Client: The target is Gene 66 protein. What sort of site does the binder face?

Consultant: It is a patch of helices and loops that mixes leucines, a glycine-rich stretch and several basic side chains. All structures and outcomes here are computed predictions, with no binding measurements behind them.

Client: Here is the target sequence: MSNVWFTSDLHIGHAKVAEDRDWAGPDHDLHLAELWDEQVGKEDVVWILGDISSGGTRAQLDALGWLLNRPGRKRLILGNHDRPHPMYRDAPRLSRLYWNVLDYMSTAARLRVPLDGGGHTNVLLSHFPYVGDHTAEQRFTQWRLRDEGLILLHGHTHSRIIRSTMTNPRQIHVGLDAWHDLVPMDEVREMVNDIEEGL

The starting antibody Fv is: VH: QVQLVQSGAEVKKPGSSVKVSCKASGGSISYSDIHWVRQAPGQGLEWMGEIYPADDQTDYNQRFKGRVTITADESTSTAYMELSSLRSEDTAVYYCARGDPSDDLLPMVIWGQGTLVTVSS VL: DIVMTQTPLSLSVTPGQPASISCRSSQSLVRLFGLQLLHWYLQKPGQSPQLLIYEASNRLSGVPDRFSGSGSGTDFTLKISRVEAEDVGVYYCMQSHQLPPTFGQGTKLEIK

Predicted structure:
């Protein structure tokens, strides 16, 4: 039986982000590799909600090489540091490099998540939240999904907070800065059910 | 259409510092590596360092260990290179260069005009 | 650091004749997916360097088709099929495979 995992904002090879992540120790990329390799089976799916690198030329190639060495099927939801994102002119050329590593690549996706009382709910995936940013001003608003009531899994903010009802009660941060680990589907399902119950 | 325009020539004394500016016109510098390369008189090209302004990510040639600082100001589309503790062998033309805005894999396509820095007593 | 070695260091060529410049790296420049991060620049007298060939063999838009690049791994060649007066200057190979990027010593091309 294959498992499903979520993460975001890997920032492989990104020295400044690595310094901010005390929990990752002296070798950030190795620590992330160990977390991944210990848990992810070769038939598992890992949804990466954006920003695999810092976005520079060498950084992207290094991050793709790093990902290629990880087990599981990798699905990337593009962030602002991922050059295949359609906000960039060279996205079509860079997409060809990324497809060598990825099972799927898009700016958004939809999953069905089972409800405890039966049935399912639709959950959206995006790099960007409905509301918020790691800066005071919200950036990339034209690339954000419109909040029409669906629950959203997101990255981008680098927040240590998983959920904040003051920000938006229907968005869930799956990034490394909140979890210090990959997020299993069971954790996502639990939070989705909590949200649907008004919690 | 993108051009890089550098600050003017400078004459400096040994032990001082110099800060060279590199202003982009016709485009943003945020999502391209901005490189600094120098060329001593009659010599070849030597890479000094780079910045990816969107991340404030810098990389330096270890040969300059601690003497070079590269920064960028995205609001003015300007990169800066500061070289401290100047020596006579730092006399060179200093270039900034960037990749093509439409293809991130093309290295150092657009070059500034160069800035002569002369270090003498 | 990757050492880039060019030969010859100087060329004197009769107009209309071919020219060939060799560049050898101290280690392989092949990256993920077969990319070879070896590039060729021309610095004309009194000018900034200009990119001619990127990724070993790709001609930058606007560069005359008499320029071609070839090679793989550690051995790379720039060829000019028919040298013209405007081709004078110093040619450099450069690797962007790993930090620091490094240039060859340069090859000065002159017209006889």
């Amino acid at each position: 039986m294959s498992n499903v995992w979520f993460t975001s904002d890997l920032h492989i090879g990104h020295a400044k982000v690595a310094e901010d992540r005390d929990w990752a120790g002296p070798d950030h990329d190795l620590h992330l590799a160990e977390l991944w390799d210990e848990q992810v089976g070769k038939e598992d799916v890992v949804w990466i909600l954006g920003d695999i690198s810092s976005g520079g030329t060498r950084a992207q190639l290094d991050a793709l090489g790093w990902l290629l060495n990880r087990p599981g099927r990798k699905r990337l939801i593009l962030g602002n540091h991922d050059r295949p994102h359609p906000m960039y002119r060279d996205a079509p050329r860079l997409s060809r490099l990324y497809w060598n590593v990825l099972d799927y690549m898009s700016t958004a996706a939809r999953l069905r998540v089972p409800l405890d009382g039966g049935g399912h709910t639709n959950v959206l995936l995006s790099h960007f939240p409905y509301v918020g940013d790691h800066t005071a001003e919200q950036r990339f608003t034209q690339w954000r999904l419109r909040d029409e009531g669906l629950i959203l899994l997101h990255g981008h903010t680098h927040s240590r907070i998983i959920r904040s009802t003051m920000t938006n009660p229907r968005q869930i941060h799956v990034g490394l800065d909140a979890w210090h680990d990959l997020v299993p589907m069971d954790e996502v399902r639990e939070m989705v059910n909590d949200i649907e119950e008004g919690l | 259409q993108v051009q890089l325009v550098q600050s003017g020539a400078e004459v400096k004394k040994p032990g001082s510092s110099v800060k060279v500016s590199c202003k982009a016109s016709g485009g943003s510098i945020s999502y391209s590596d901005i490189h600094w390369v120098r060329q001593a008189p009659g010599q070849g090209l030597e890479w000094m360092g780079e910045i990816y302004p969107a991340d404030d990510q810098t990389d330096y040639n270890q040969r300059f260990k601690g003497r070079v600082t590269i920064t960028a100001d995205e609001s003015t589309s300007t990169a800066y290179m500061e070289l401290s503790s100047l020596r006579s062998e730092d006399t060179a033309v200093y270039y900034c260069a960037r990749g093509d805005p439409s293809d991130d894999l093309l290295p150092m396509v657009i070059w500034g005009q160069g800035t002569l820095v002369t270090v003498s007593s | 650091d990757i050492v880039m070695t060019q030969t010859p260091l100087s060329l004197s060529v009769t107009p209309g004749q071919p020219a060939s410049i060799s560049c050898r790296s101290s280690q392989s420049l092949v990256r993920l997916f077969g990319l070879q991060l070896l590039h060729w620049y021309l610095q004309k007298p009194g000018q900034s360097p200009q990119l001619l060939i990127y990724e070993a063999s790709n001609r930058l838009s606007g560069v005359p088709d008499r320029f071609s690049g070839s090679g793989s791994g550690t051995d790379f060649t720039l060829k000019i099929s028919r040298v013209e007066a405007e081709d004078v200057g110093v040619y450099y190979c450069m690797q962007s495979h790993q930090l620091p990027p490094t240039f060859g010593q340069g090859t000065k091309l002159e017209i006889k």

Consultant: Numbering is sequential along each chain, not by an antibody scheme. Each design is compared with the template, meaning the best design so far.

Client: Can the design with heavy-chain Leu105 to Tyr out-bind the template?

Consultant: No, it is predicted to fall short, so leucine stays. In CDR-H3, Leu105 rests against target Arg93, Leu94 and Leu97. Tyrosine cannot be placed reliably, so a poor fit for its larger, more polar ring is only an inference.

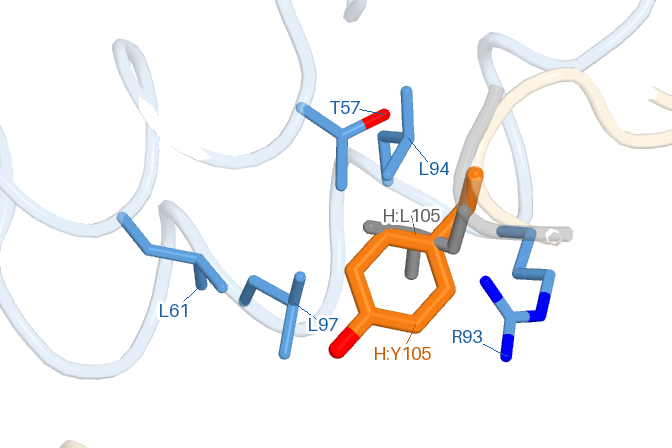
Heavy-chain Leu105 (gray) to Tyr (orange), with target residues including Arg93, Leu94 and Leu97 in blue. Throughout, dashed lines are the polar contacts of just the one model drawn; the text follows the consensus of the predictions, so the two can differ.

Client: Would heavy-chain Asp104 to Phe strengthen the binder's grip?

Consultant: Yes, predicted binding strengthens, and this becomes the template. The CDR-H3 aspartate forms a salt bridge with target Arg83 and hydrogen bonds with Thr57 and Gln60. Phenylalanine trades these for packing against target Gly56, Thr57, Arg83 and Leu94, keeping a backbone hydrogen bond to Asp90. Burying a ring here probably costs less than stripping water from a charge, though contacts also shift elsewhere.

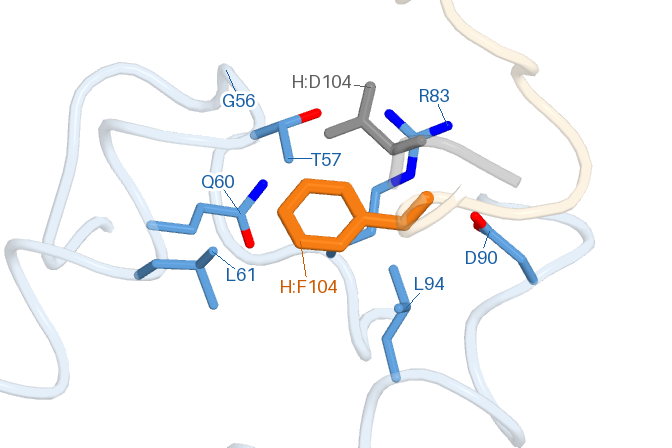
Heavy-chain Asp104 to Phe, among target Gly56, Thr57, Arg83 and Leu94.

Client: How would you characterise the impact of heavy-chain Asp56 to His on the bound state?

Consultant: Its modelled stability is essentially unaltered, so aspartate stays. This CDR-H2 residue loses its salt bridge to target Lys16, and histidine finds no lasting partner. The bridge apparently contributes little.

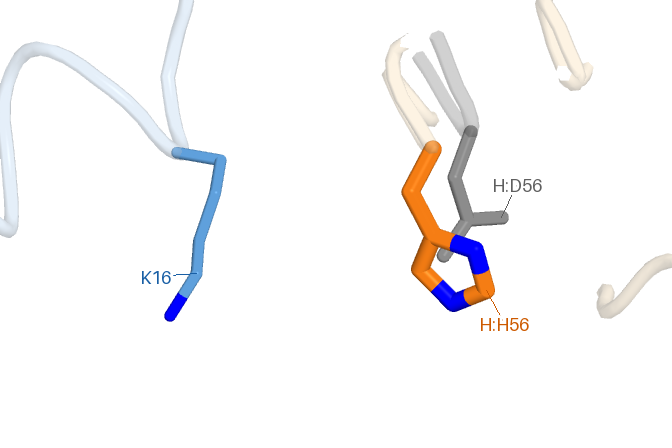
Heavy-chain Asp56 to His, beside target Lys16.

Client: Can heavy-chain Pro101 to Glu beat the template?

Consultant: No, the prediction is a tie, and proline stays. It only grazes target Arg83 and Asp90 from CDR-H3, whereas glutamate forms a salt bridge with target Arg89. Other bridges appear, but light-chain Ser96 and His97 lose backbone hydrogen bonds to target Arg58, so gains and losses may cancel.

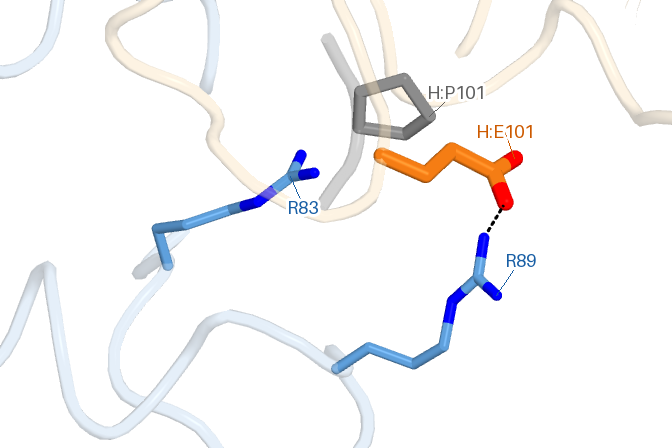
Heavy-chain Pro101 to Glu, near target Arg83 and Arg89.

Client: Would heavy-chain Tyr31 to Asp tighten the hold on the target?

Consultant: No, the predicted grip weakens, so tyrosine is kept. Both residues make a backbone hydrogen bond from CDR-H1 to target Arg83, but only tyrosine lies against target Tyr88. Losing that aromatic contact is a likely cause.

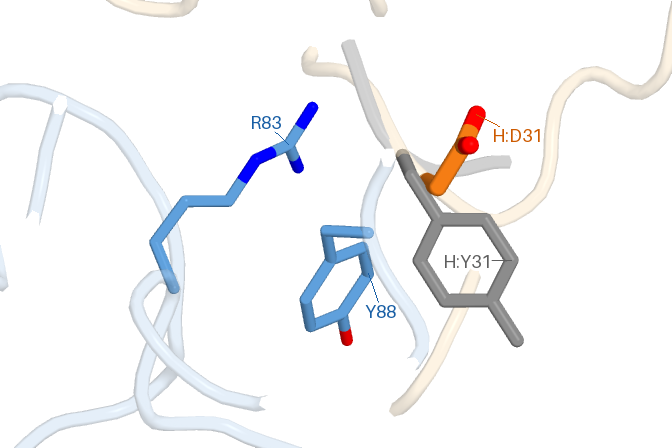
Heavy-chain Tyr31 to Asp, with target Arg83 and Tyr88.

Client: What does heavy-chain Asp55 to Ser do to the bound state?

Consultant: It is predicted to be greatly stabilised, making this the template. The CDR-H2 aspartate presses against target His14, Ser54 and His81, hydrogen-bonding to His81 and the Gly55 backbone. Serine stays against target Ser54, bonds to its backbone, and makes a backbone hydrogen bond to His14. The smaller side chain may fit these loops more comfortably. Heavy-chain Glu50 and Asp59 also gain salt bridges to target Arg58.

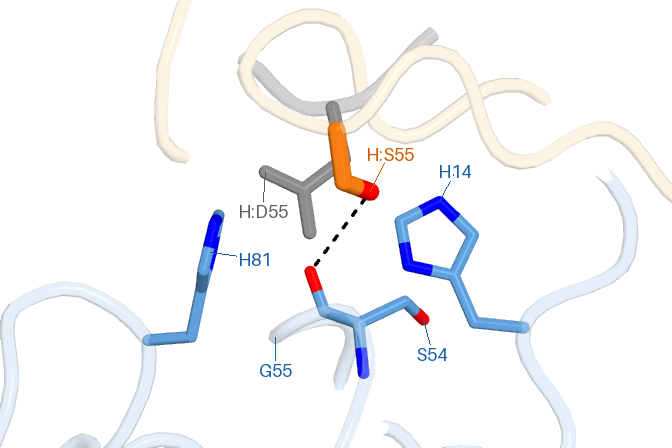
Heavy-chain Asp55 to Ser, among target His14, Ser54, Gly55 and His81.

Client: Can a design carrying heavy-chain Tyr52 to Ser out-bind this template?

Consultant: No, it falls far short in the prediction and is dropped. The CDR-H2 tyrosine covers target Ser54, Gly55 and Gly56 and hydrogen-bonds to the Gly55 backbone. Glycines leave backbone exposed for a flat ring to lie on, and serine hardly reaches Gly56. Neighbouring heavy-chain residues also lose contacts with target His14 and Lys16, suggesting that the ring helps seat its loop.

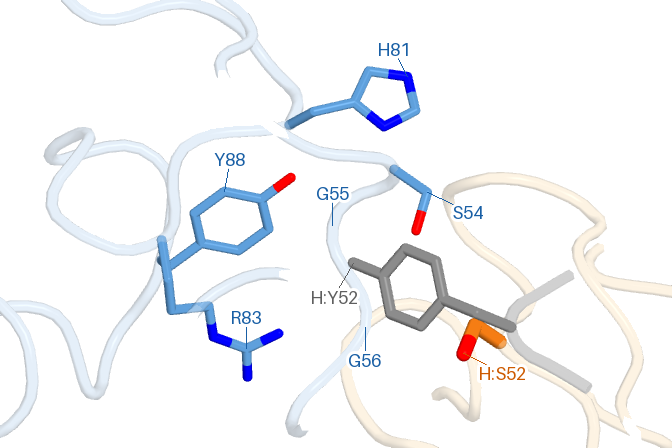
Heavy-chain Tyr52 to Ser, facing target Ser54, Gly55 and Gly56.

Client: Would heavy-chain Asp103 to Trp strengthen binding?

Consultant: No, predicted binding stays roughly where it is, and the template stands. This CDR-H3 position exchanges a salt bridge with target Arg93 for packing against Arg93 and Leu94. Heavy-chain Leu105 loses its own contact with target Leu94, so tryptophan may simply take over a neighbour's job.

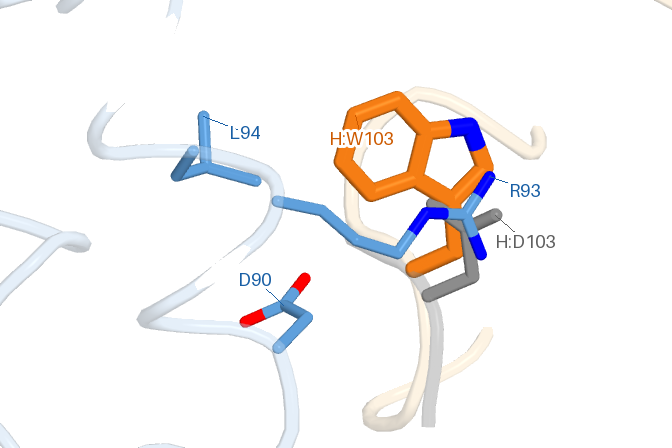
Heavy-chain Asp103 to Trp, near target Asp90, Arg93 and Leu94.

Client: How does heavy-chain Pro101 to Glu affect the bound state now that heavy-chain Ser55 is present?

Consultant: Its computed stability is about the same, so proline remains. Proline skims target Arg83 and Asp90, and glutamate merely brushes those two and Arg89. No salt bridge forms on this template, a reminder that a mutation's contacts can depend on its background.

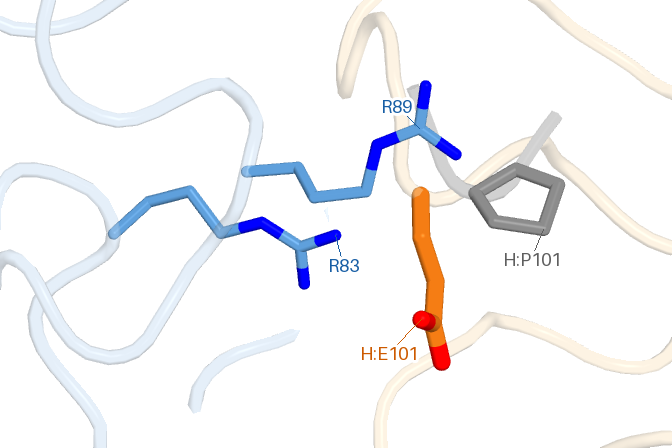
Heavy-chain Pro101 to Glu, alongside target Arg83 and Arg89.

Client: Can heavy-chain Tyr52 to Asn outdo the template?

Consultant: No, it is predicted to bind far more weakly, and tyrosine stays. Asparagine makes only glancing contact with target Ser54, Gly55 and Gly56, without tyrosine's hydrogen bond. Heavy-chain Asp33 also loses a hydrogen bond to target Thr57. As with serine, a small polar group seems unable to replace the ring.

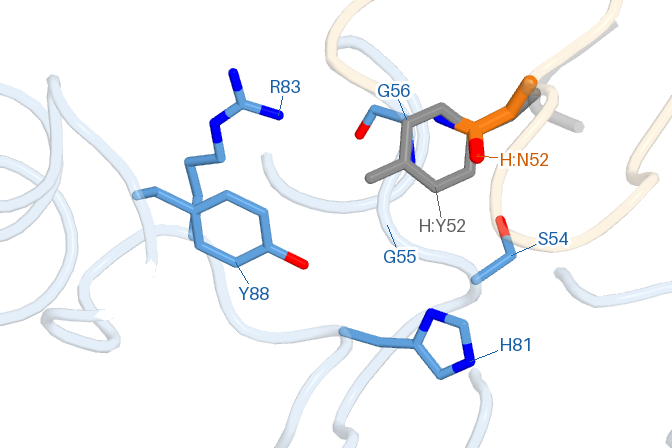
Heavy-chain Tyr52 to Asn, facing target Ser54, Gly55 and Gly56.

Client: Would heavy-chain Gln57 to Leu firm up the grip?

Consultant: No, modelled binding hardly moves, so glutamine remains. From CDR-H2 it touches target His14 and Ser54 and hydrogen-bonds to the Ala15 backbone. Leucine keeps only the His14 contact, and heavy-chain Tyr52 and Ser55 lose hydrogen bonds too. The contacts do not explain why this costs so little.

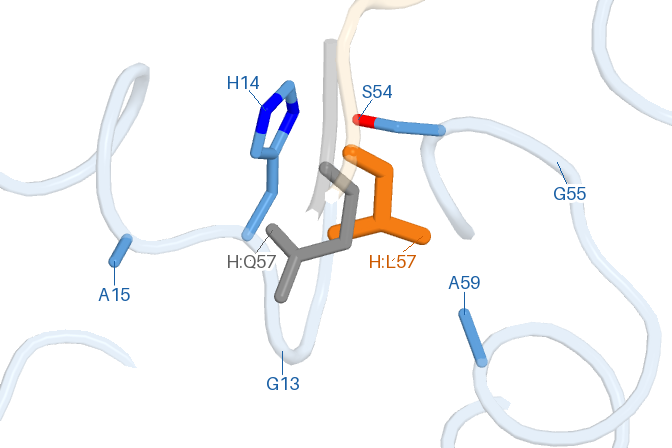
Heavy-chain Gln57 to Leu, near target His14, Ala15 and Ser54.

Client: What is the impact of light-chain Glu55 to Gln on the bound state?

Consultant: It is expected to be about as stable as before, and glutamate is kept. The CDR-L2 salt bridge to target Arg93 disappears, with no persistent contact in its place. That charge pair looks dispensable.

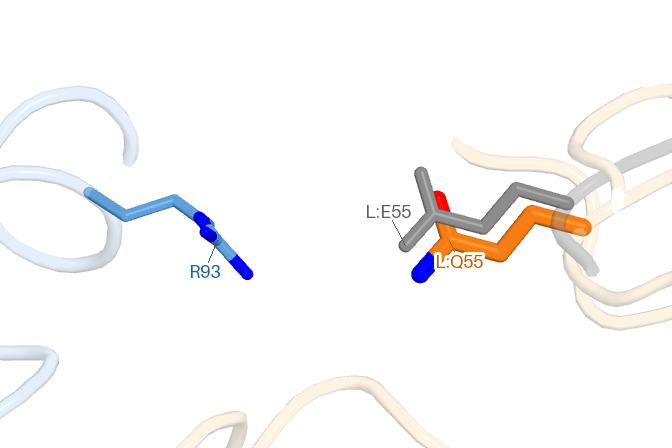
Light-chain Glu55 to Gln, beside target Arg93.

Client: Can the light-chain Arg31 to Thr design out-bind the template?

Consultant: No, it ties in the prediction, so the template holds. The CDR-L1 arginine leans on target Leu61 and forms a salt bridge with Asp62, while threonine holds on to neither. Target Arg58 loses its bridges to heavy-chain Glu50 and Asp59 but gains a backbone hydrogen bond with light-chain His97, which may partly compensate.

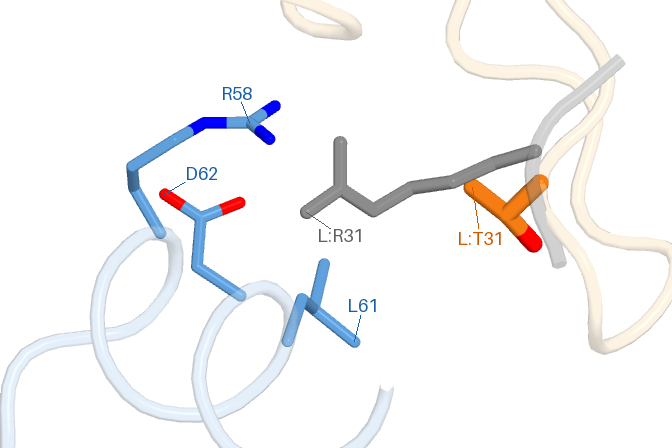
Light-chain Arg31 to Thr, with target Arg58, Leu61 and Asp62.

Client: Would heavy-chain Ser55 to Asn strengthen the grip?

Consultant: No, the predicted grip weakens sharply, and serine stays. Asparagine still bonds to the target Ser54 backbone, but loses the backbone hydrogen bond to His14 and presses against His14 and His81, as aspartate does. Since asparagine is neutral, size is a likelier problem for both than charge.

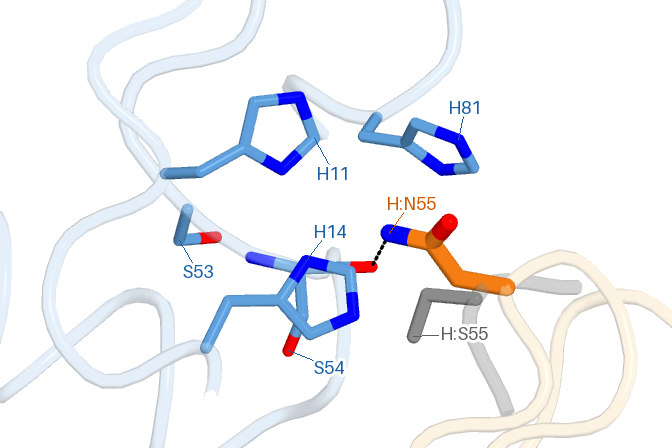
Heavy-chain Ser55 to Asn, among target His14, Ser54 and His81.

Client: How would you characterise the effect of light-chain Arg31 to Asn?

Consultant: The bound state is predicted to be stabilised, and this becomes the template. Asparagine gives up arginine's bridge to target Asp62 and only grazes Leu61. Meanwhile heavy-chain Phe104 gains packing and a backbone-to-backbone hydrogen bond with target Asp90, and heavy-chain Leu105 reaches target Leu61, although the heavy-chain bridges to target Arg58 are among the losses. The benefit may be indirect: threonine only ties, so removing arginine does not explain it alone.

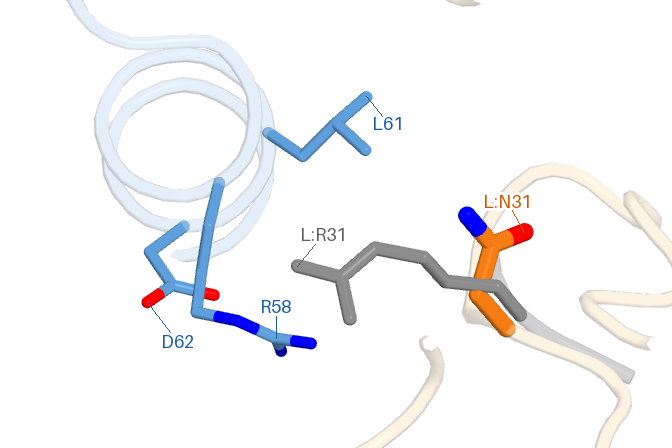
Light-chain Arg31 to Asn, with target Arg58, Leu61 and Asp62.

Client: Which design ranks highest overall?

Consultant: The one combining heavy-chain Asp104 to Phe, heavy-chain Asp55 to Ser and light-chain Arg31 to Asn. It is predicted to bind far better than the start, and its interface is modelled with confidence.

Its sequence is: VH: QVQLVQSGAEVKKPGSSVKVSCKASGGSISYSDIHWVRQAPGQGLEWMGEIYPASDQTDYNQRFKGRVTITADESTSTAYMELSSLRSEDTAVYYCARGDPSDFLLPMVIWGQGTLVTVSS VL: DIVMTQTPLSLSVTPGQPASISCRSSQSLVNLFGLQLLHWYLQKPGQSPQLLIYEASNRLSGVPDRFSGSGSGTDFTLKISRVEAEDVGVYYCMQSHQLPPTFGQGTKLEIK

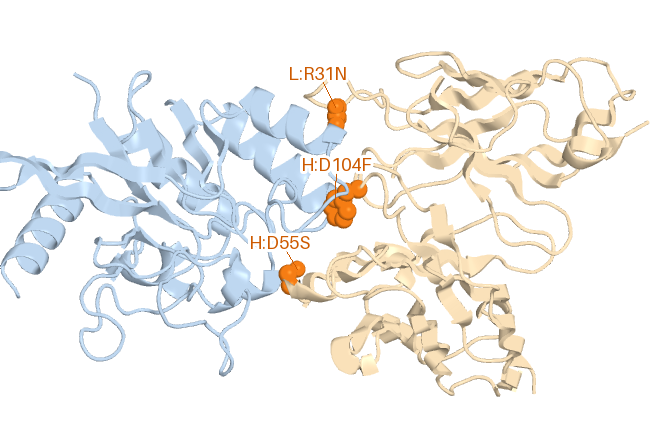
The whole final complex, with the target pale blue, the binder pale orange and side chains that differ from the start as orange spheres.

Client: What does this target want from a binder?

Consultant: The predictions favor aromatic rings at three heavy-chain positions: Tyr31 against target Tyr88, Tyr52 across target Ser54, Gly55 and Gly56, and Phe104 beside target Thr57 and Arg83. They also favor a small serine at heavy-chain 55, leucine at heavy-chain 105 against the target's helices, and asparagine at light-chain 31. Individual salt bridges to target Lys16, Asp62, Arg89 or Arg93 appear to matter little. On the heavy chain, the predictions argue against small polar replacements for Tyr31 or Tyr52, aspartate or asparagine at 55, aspartate at 104 and tyrosine at 105.